# Reading the interface between a minibinder and an HPr phosphocarrier protein

A histidine, perched in a loop just ahead of a helix, was the most distinctive residue of this site on an HPr family phosphocarrier protein from the PVC group. All structures and binding changes described here were computed predictions, with nothing measured at the bench.

Target: MPFVSRDIVVSNKLGLHARPAMQFVDLANQFASNITVRKAAIPAGANPDEQPAEDAVDADGKSVMQMIILAATEGTTLKIEAEGEDAEKAVRELAELFDSKFGEE

Starting 85-residue minibinder: SRKERKVEQFRTRIEELYAQGKDKEQAKSVRQLIDYLADYVFPDDPRIQSLLDMIRAALEKHKNNPKIVLKFAKFLVSLYPDFAN

Modelled complex:
């Protein structure tokens, strides 16, 4: 199965509040691929074995509840991962949604 | 508006309870916010009703994690400006 991964930065000022979280989930559910979203690794650690803080989670991009718990704010770097027949299209379109700031400022 | 002020009152109270470490009271207040949104702000919106039901279930699962409960609260508060038009 194709696997695609891309880093993006949350650039809209209010981050993943209700409307953008639901927009993301609605778009993600249009793809057959499995979609995972997570915060980037903790940048302060010099130790390559260090893991993100315990409240850092992998979110199923098709689950509104997991995206709520992710709670990404402006300036957060996220990794979007897709695995499946449409993985490249899924990552491209989901990243474009972030790049367009979900139609927000 | 009166509804906007009520939602803001919930936000303030929930954040105060979080800061005070009053986890049970915080979770109860979030449940009351859900009920208020369901009954008074979005009584005729089936998508939001379904979402609120999903959050009710998740709140029971996560009620002992005040950071997650606070994330639910912030999401719930954002429903008003995002969808109450």
């Amino acid at each position: 199965m194709p696997f695609v991964s891309r880093d993006i930065v949350v650039s809209n000022k209010l981050g993943l509040h209700a409307r953008p979280a639901m927009q993301f989930v609605d778009l993600a559910n249009q793809f057959a691929s499995n979609i995972t979203v997570r915060k980037a690794a903790i940048p302060a650690g010099a130790n390559p074995d260090e893991q993100p803080a315990e409240d850092a989670v992998d979110a199923d991009g098709k689950s509104v509840m997991q995206m709520i718990i992710l709670a990404a704010t402006e300036g957060t770097t996220l990794k979007i991962e897709a695995e499946g027949e449409d993985a490249e299209k899924a990552v491209r379109e989901l990243a474009e949604l972030f790049d367009s700031k979900f139609g927000e400022e | 508006s009166r509804k906007e002020r009520k939602v803001e009152q919930f936000r303030t109270r929930i954040e105060e309870l979080y800061a005070q470490g009053k986890d049970k009271e915080q979770a109860k207040s979030v449940r009351q916010l859900i009920d208020y949104l369901a009954d008074y702000v979005f009584p005729d919106d089936p998508r939001i009703q379904s979402l609120l039901d999903m959050i009710r279930a998740a709140l029971e699962k996560h009620k002992n994690n005040p950071k997650i409960v606070l994330k639910f609260a912030k999401f719930l508060v954002s429903l008003y400006p995002d969808f109450a038009n």

Beside that histidine, H17, the target offered a hydrophobic patch of A18, M22, V64, M65, I68 and I69. The binder covered it with helices 3 and 4. Each mutant was built on the current lead, the best design so far, and compared with it.

## M54A/K71R

Predicted affinity increased with M54A/K71R, which became the current lead. In helix 4, R71 kept lysine's hydrogen bond to the backbone of target I69 and added a salt bridge to target D55, despite approaching the positive K39. In helix 3, A54 settled against target M65, which methionine had only grazed. Either mutation could have helped.

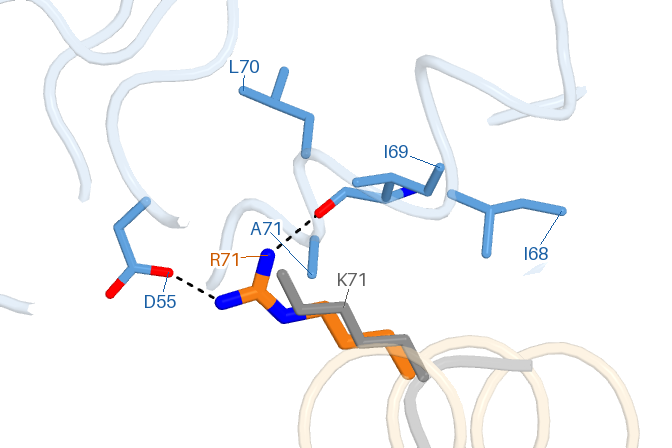
K71R beside target D55, I69 and A71, with the old side chain gray, the new one orange and target residues blue. Dashes in these pictures mark polar contacts in a single prediction; some don't hold up in repeat predictions, and the text doesn't count them.

## A58P/R71E/D82H

A58P/R71E/D82H was predicted to be strongly deleterious, and no reliable binding pose emerged. Binder D82 had hydrogen-bonded to target H17 and the A18 and R19 backbone, where the start of a helix suits a carboxylate. Losing that, facing target D55 with glutamate, or kinking helix 3 with proline could each have been responsible.

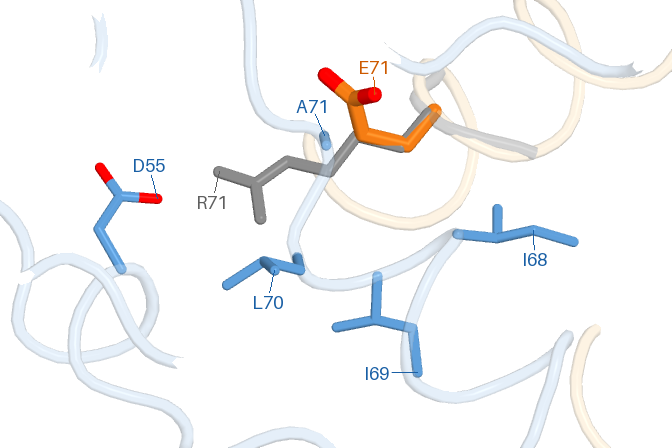
R71E laid onto the earlier design's pose, near target D55 and I69.

## N65S/K67R/F83Y

N65S/K67R/F83Y was predicted to strengthen binding and was carried forward. R67, early in helix 4, kept the salt bridge to target E54, added another to D55 and leaned on P52. Y83 covered target A18, R19 and M22 as phenylalanine had, while loop residue S65 made no lasting contact. Arginine's reach was the visible gain, though not tested alone.

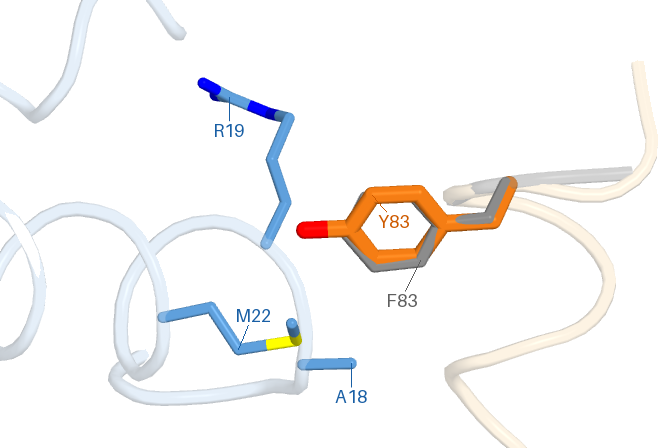
F83Y against target A18, R19 and M22.

## L51I/S78Q/Y83W

Predicted affinity fell sharply with L51I/S78Q/Y83W. Binder L51 had rested on target M22 and V64, and S78 had hydrogen-bonded to the target A18 backbone. The mutant could not be placed confidently, so crowding by the larger glutamine and tryptophan remained a guess.

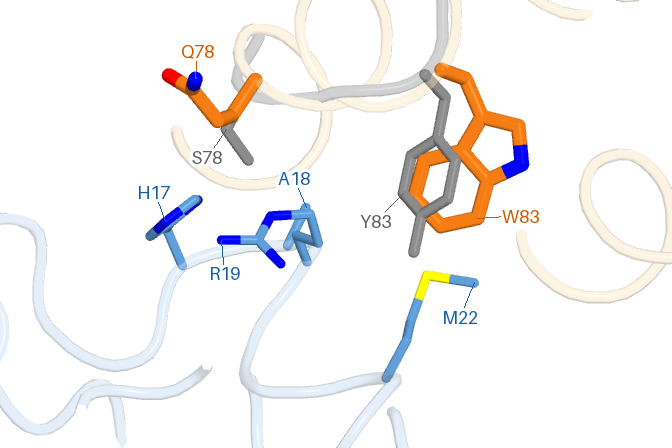
Y83W and S78Q near target H17, A18, R19 and M22.

## I55T/L70M

I55T/L70M was predicted to weaken binding greatly. In helix 3, T55 still met target M65 but lost target I68, as did binder F72. Position 70 stayed off the interface, which pointed to the smaller, polar threonine as a poor match for the hydrophobic patch.

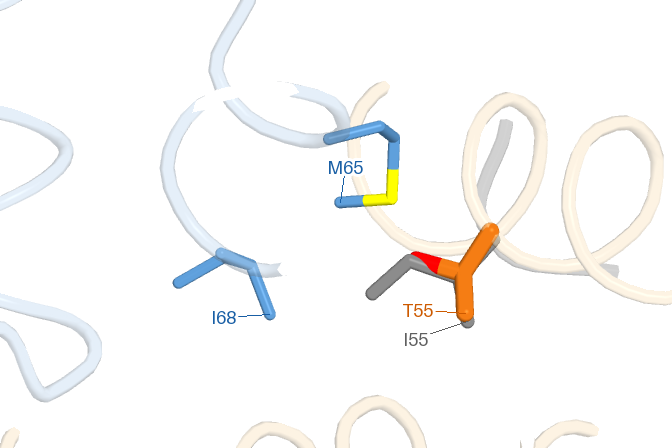
I55T beside target M65 and I68.

## F10Y/Q26M

F10Y/Q26M was predicted to be neutral and was not kept. These positions, in binder helices 1 and 2, had no persistent contact with the target before or after.

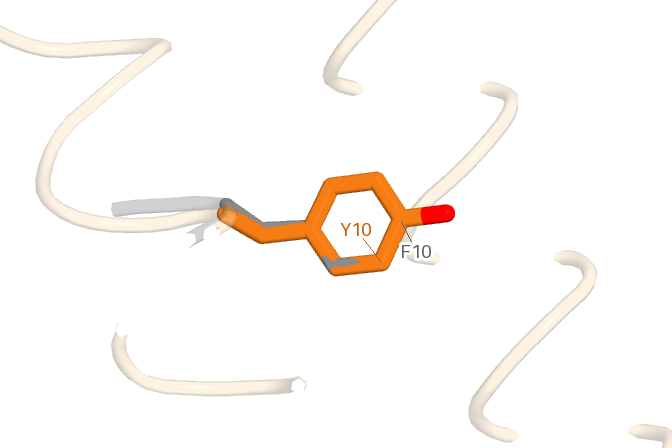
F10Y, with no target residue close enough to be drawn.

## K74R/F75Y/D82I

A large decrease in predicted affinity followed K74R/F75Y/D82I, leaving no trustworthy pose. Binder K74 had been outside the interface, but F75 had sat among target A18, M22, V64 and I68, where a hydroxyl may be costly to bury. Isoleucine also could not replace the side-chain hydrogen bonds of binder D82.

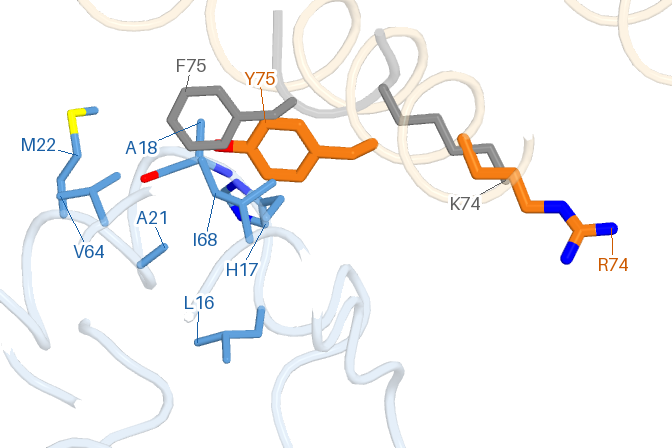
F75Y and K74R, with target A18, M22, V64 and I68.

## R67K/A73L/Y83F

R67K/A73L/Y83F was predicted to be highly deleterious. K67 only brushed target P52 and E54, giving up arginine's salt bridges. F83 kept tyrosine's partners and L73 had none on the target, making position 67 the most visible suspect.

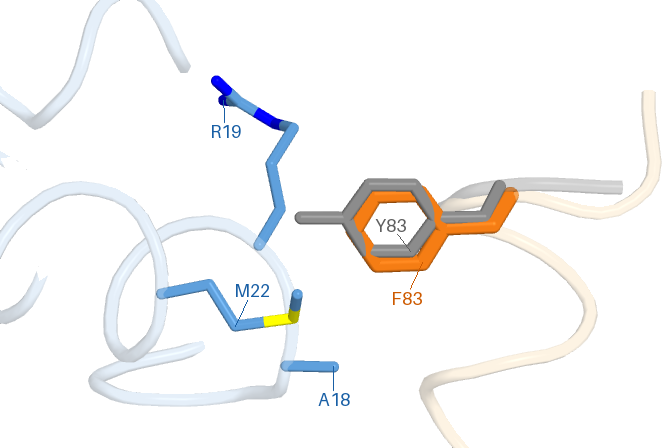
Y83F next to target A18, R19 and M22.

## L70Q/F72L/Y83F

With L70Q/F72L/Y83F, predicted affinity decreased. F72 in helix 4 had lain across target M65, I68 and I69, which leucine scarcely reached, suggesting that the ring filled this space better. Binder Q70 stayed clear of the target, and F83 retained the same neighbors.

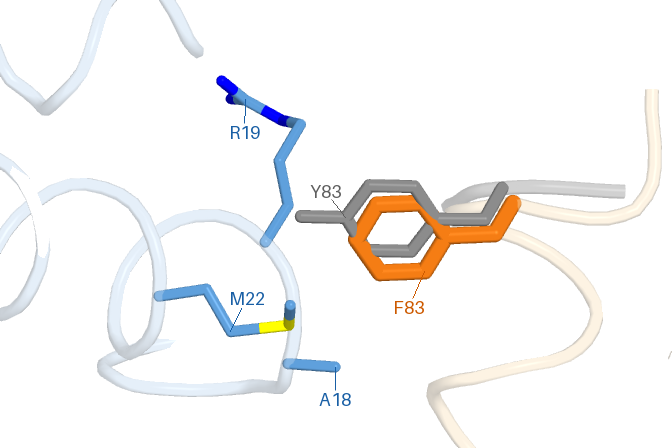
Y83F with target A18, R19 and M22.

## A58Q/R67M/F75H

A58Q/R67M/F75H was predicted to weaken binding severely, and the pose became uncertain. Glutamine may have been too large where binder A58 had met target M65, and histidine too polar for the hydrophobic seat of F75. Methionine also removed the charge behind R67's salt bridges.

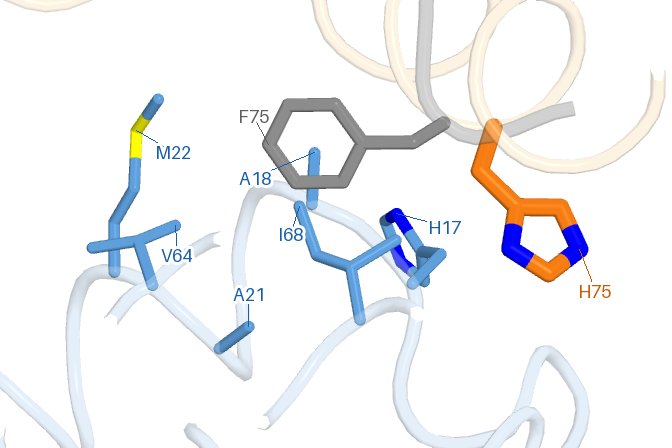
F75H among target A18, M22, V64 and I68.

## Q26M/A54E/R67V

Q26M/A54E/R67V was predicted to be beneficial and became the current lead. V67 gave up the salt bridges but nestled against target P52 and E54, and binder S65 gained a hydrogen bond to that glutamate. The binder's own new E54 still lay on target M65, while M26 remained off the interface. A positive charge at binder position 67 was apparently dispensable.

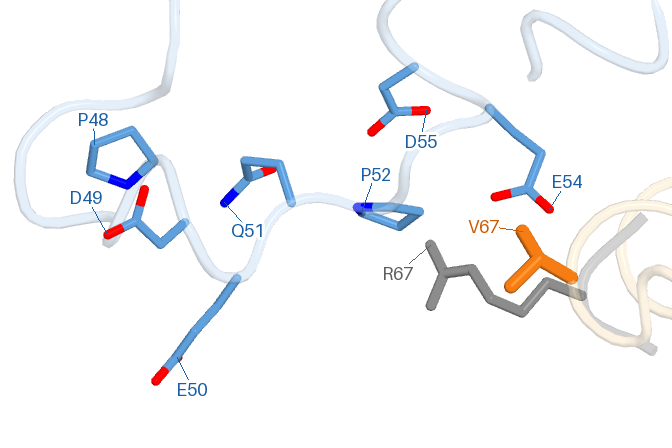
R67V near target P52, E54 and D55.

## A58S/L79Y

Predicted affinity dropped steeply with A58S/L79Y. S58 still skimmed target M65 and Y79 still met target A18, but binder R47 and L51 lost their packing against target M22, and L51 also left V64. The bulkier tyrosine may have pried that end of helix 3 away.

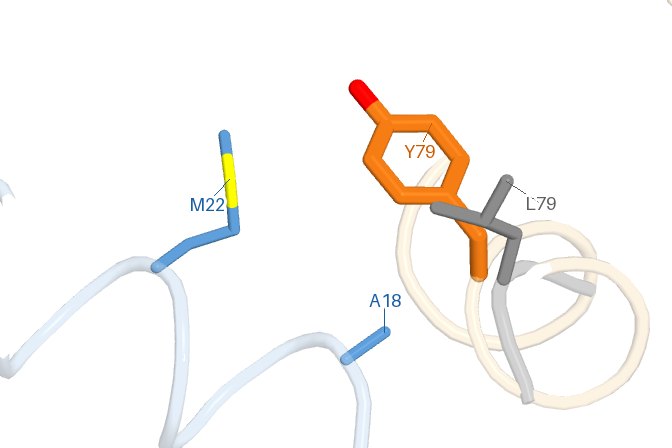
L79Y beside target A18 and M22.

## I55L/S65N/Y83F

I55L/S65N/Y83F was predicted to be strongly deleterious. L55 and F83 kept their partners, but N65 lost serine's hydrogen bond to target E54, and binder V67 and I68 lost their packing there too. Serine may have helped hold that glutamate in place, though the other mutations could have contributed.

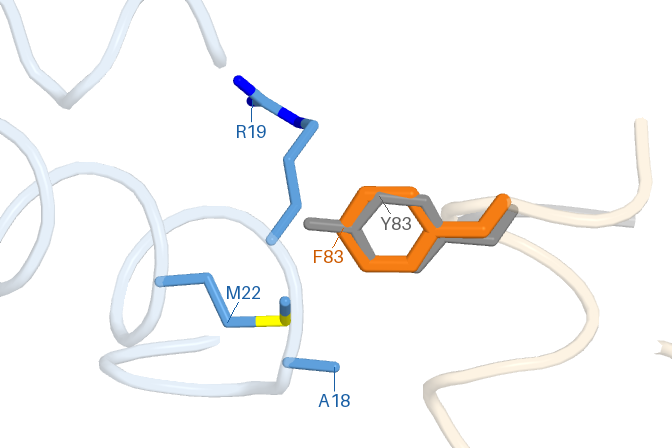
Y83F alongside target A18, R19 and M22.

## K3L/I55T/V67K

Binding was predicted to weaken markedly with K3L/I55T/V67K. K67 left target P52 and hardly reached target E54, which lost its hydrogen bond from binder S65. T55 stayed on target M65, but binder F72 again lost target I68, as in the earlier threonine mutant. L3, in helix 1, lay outside the interface.

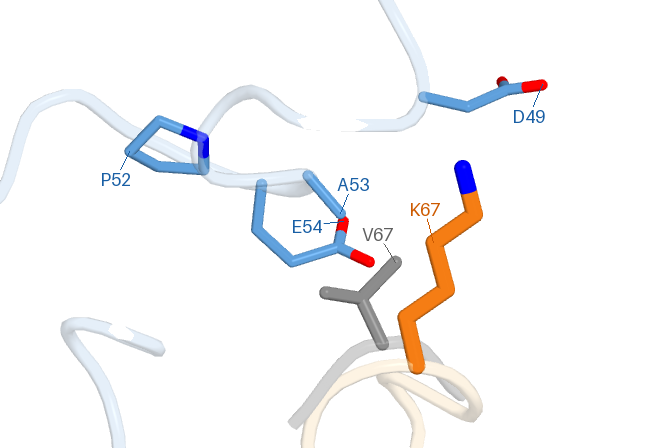
V67K near target P52 and E54.

## R47Y/V67K/A73M

R47Y/V67K/A73M greatly decreased predicted affinity. In helix 3, Y47 remained on target M22 but could not reproduce arginine's salt bridge to D26. Neither K67 nor M73 engaged the target, and binder S65 again lost its hydrogen bond, so both ends of the interface appeared to suffer.

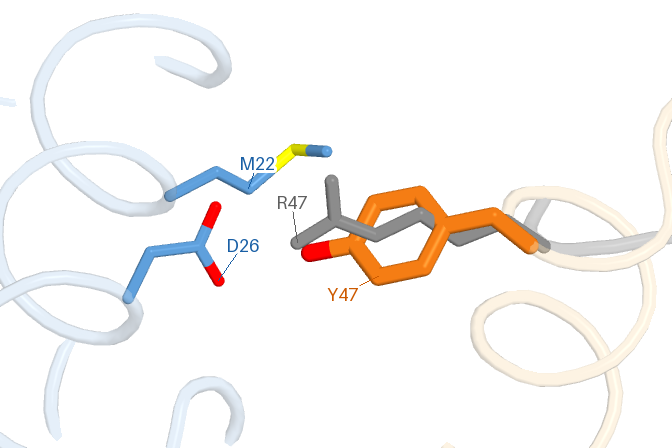
R47Y beside target M22 and D26.

## R47N/R71W/F72I

R47N/R71W/F72I was predicted to be severely deleterious, with no dependable pose. It removed the arginines that had paired with target D26 and D55, along with the ring over target M65, I68 and I69. Their separate costs could not be untangled.

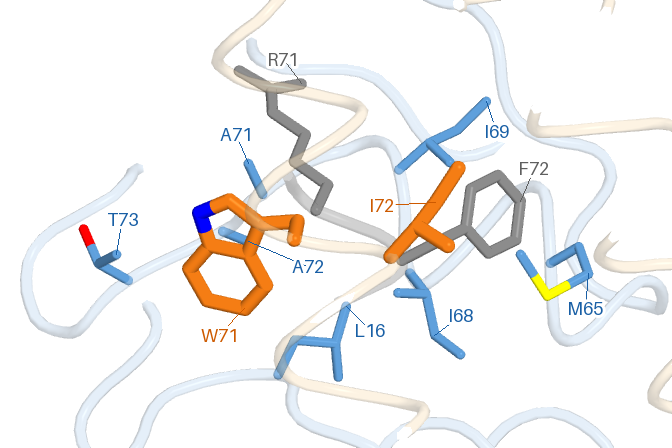
R71W and F72I near target M65, I68, I69 and A71.

## R47N/L51V/F72L

Predicted affinity decreased substantially with R47N/L51V/F72L. N47 let go of target M22 and D26, V51 lost target V64, and L72 merely grazed target I68. Each side chain was smaller than before, and probably fell short of the target surface.

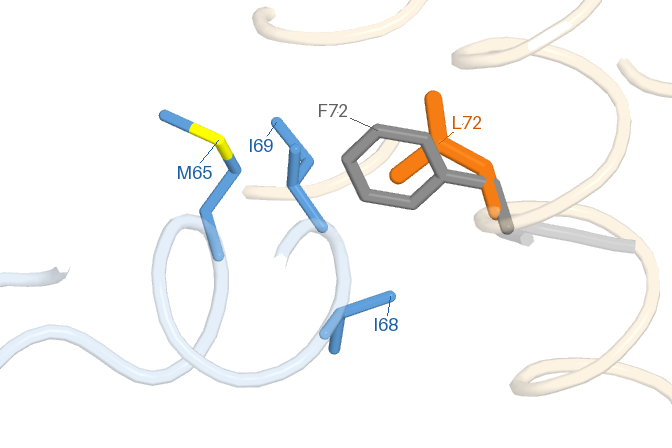
F72L facing target M65, I68 and I69.

## The final design: Q26M/M54E/N65S/K67V/K71R/F83Y

The best design was the Q26M/A54E/R67V mutant, which also inherited K71R, N65S and F83Y. Its predicted affinity was far above that of the start, and its interface was modelled with confidence.

Final sequence: SRKERKVEQFRTRIEELYAQGKDKEMAKSVRQLIDYLADYVFPDDPRIQSLLDEIRAALEKHKNSPVIVLRFAKFLVSLYPDYAN

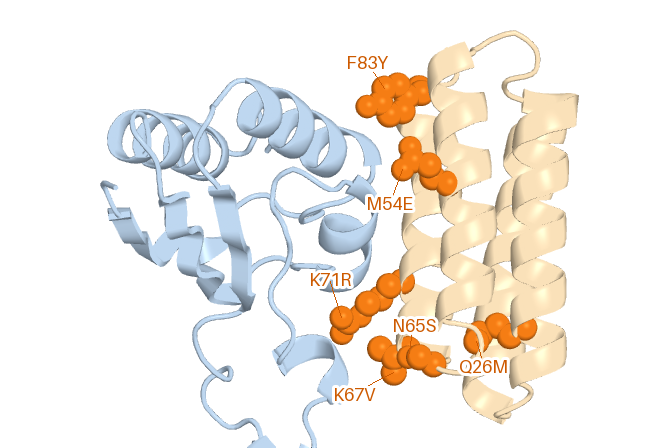
The final complex, with the target pale blue, the binder pale orange and side chains that differ from the start as orange spheres.

## What this target wants from a binder

The predictions favored a closely fitted hydrophobic center: binder L51 on target M22 and V64, I55 on M65, F72 across M65, I68 and I69, and F75, L79 and Y83 around A18. Polar contacts ringed it. Binder D82 and S78 hydrogen-bonded to the target's H17 to R19 segment, while binder R47 and R71 paired with target D26 and D55. Near target P52 and E54, the favored binder combination was serine at 65 with valine at 67, where arginine had also served.

Because mutations came in groups, the warnings for single positions were inferences. On the binder, the predictions disfavored polar residues at 55 or 75, smaller side chains at 72, replacing the alanine at 58, extra bulk at 78 or 79, and returning to lysine at 67. They also went against every mutant that gave up R47, R71, D82 or Y83.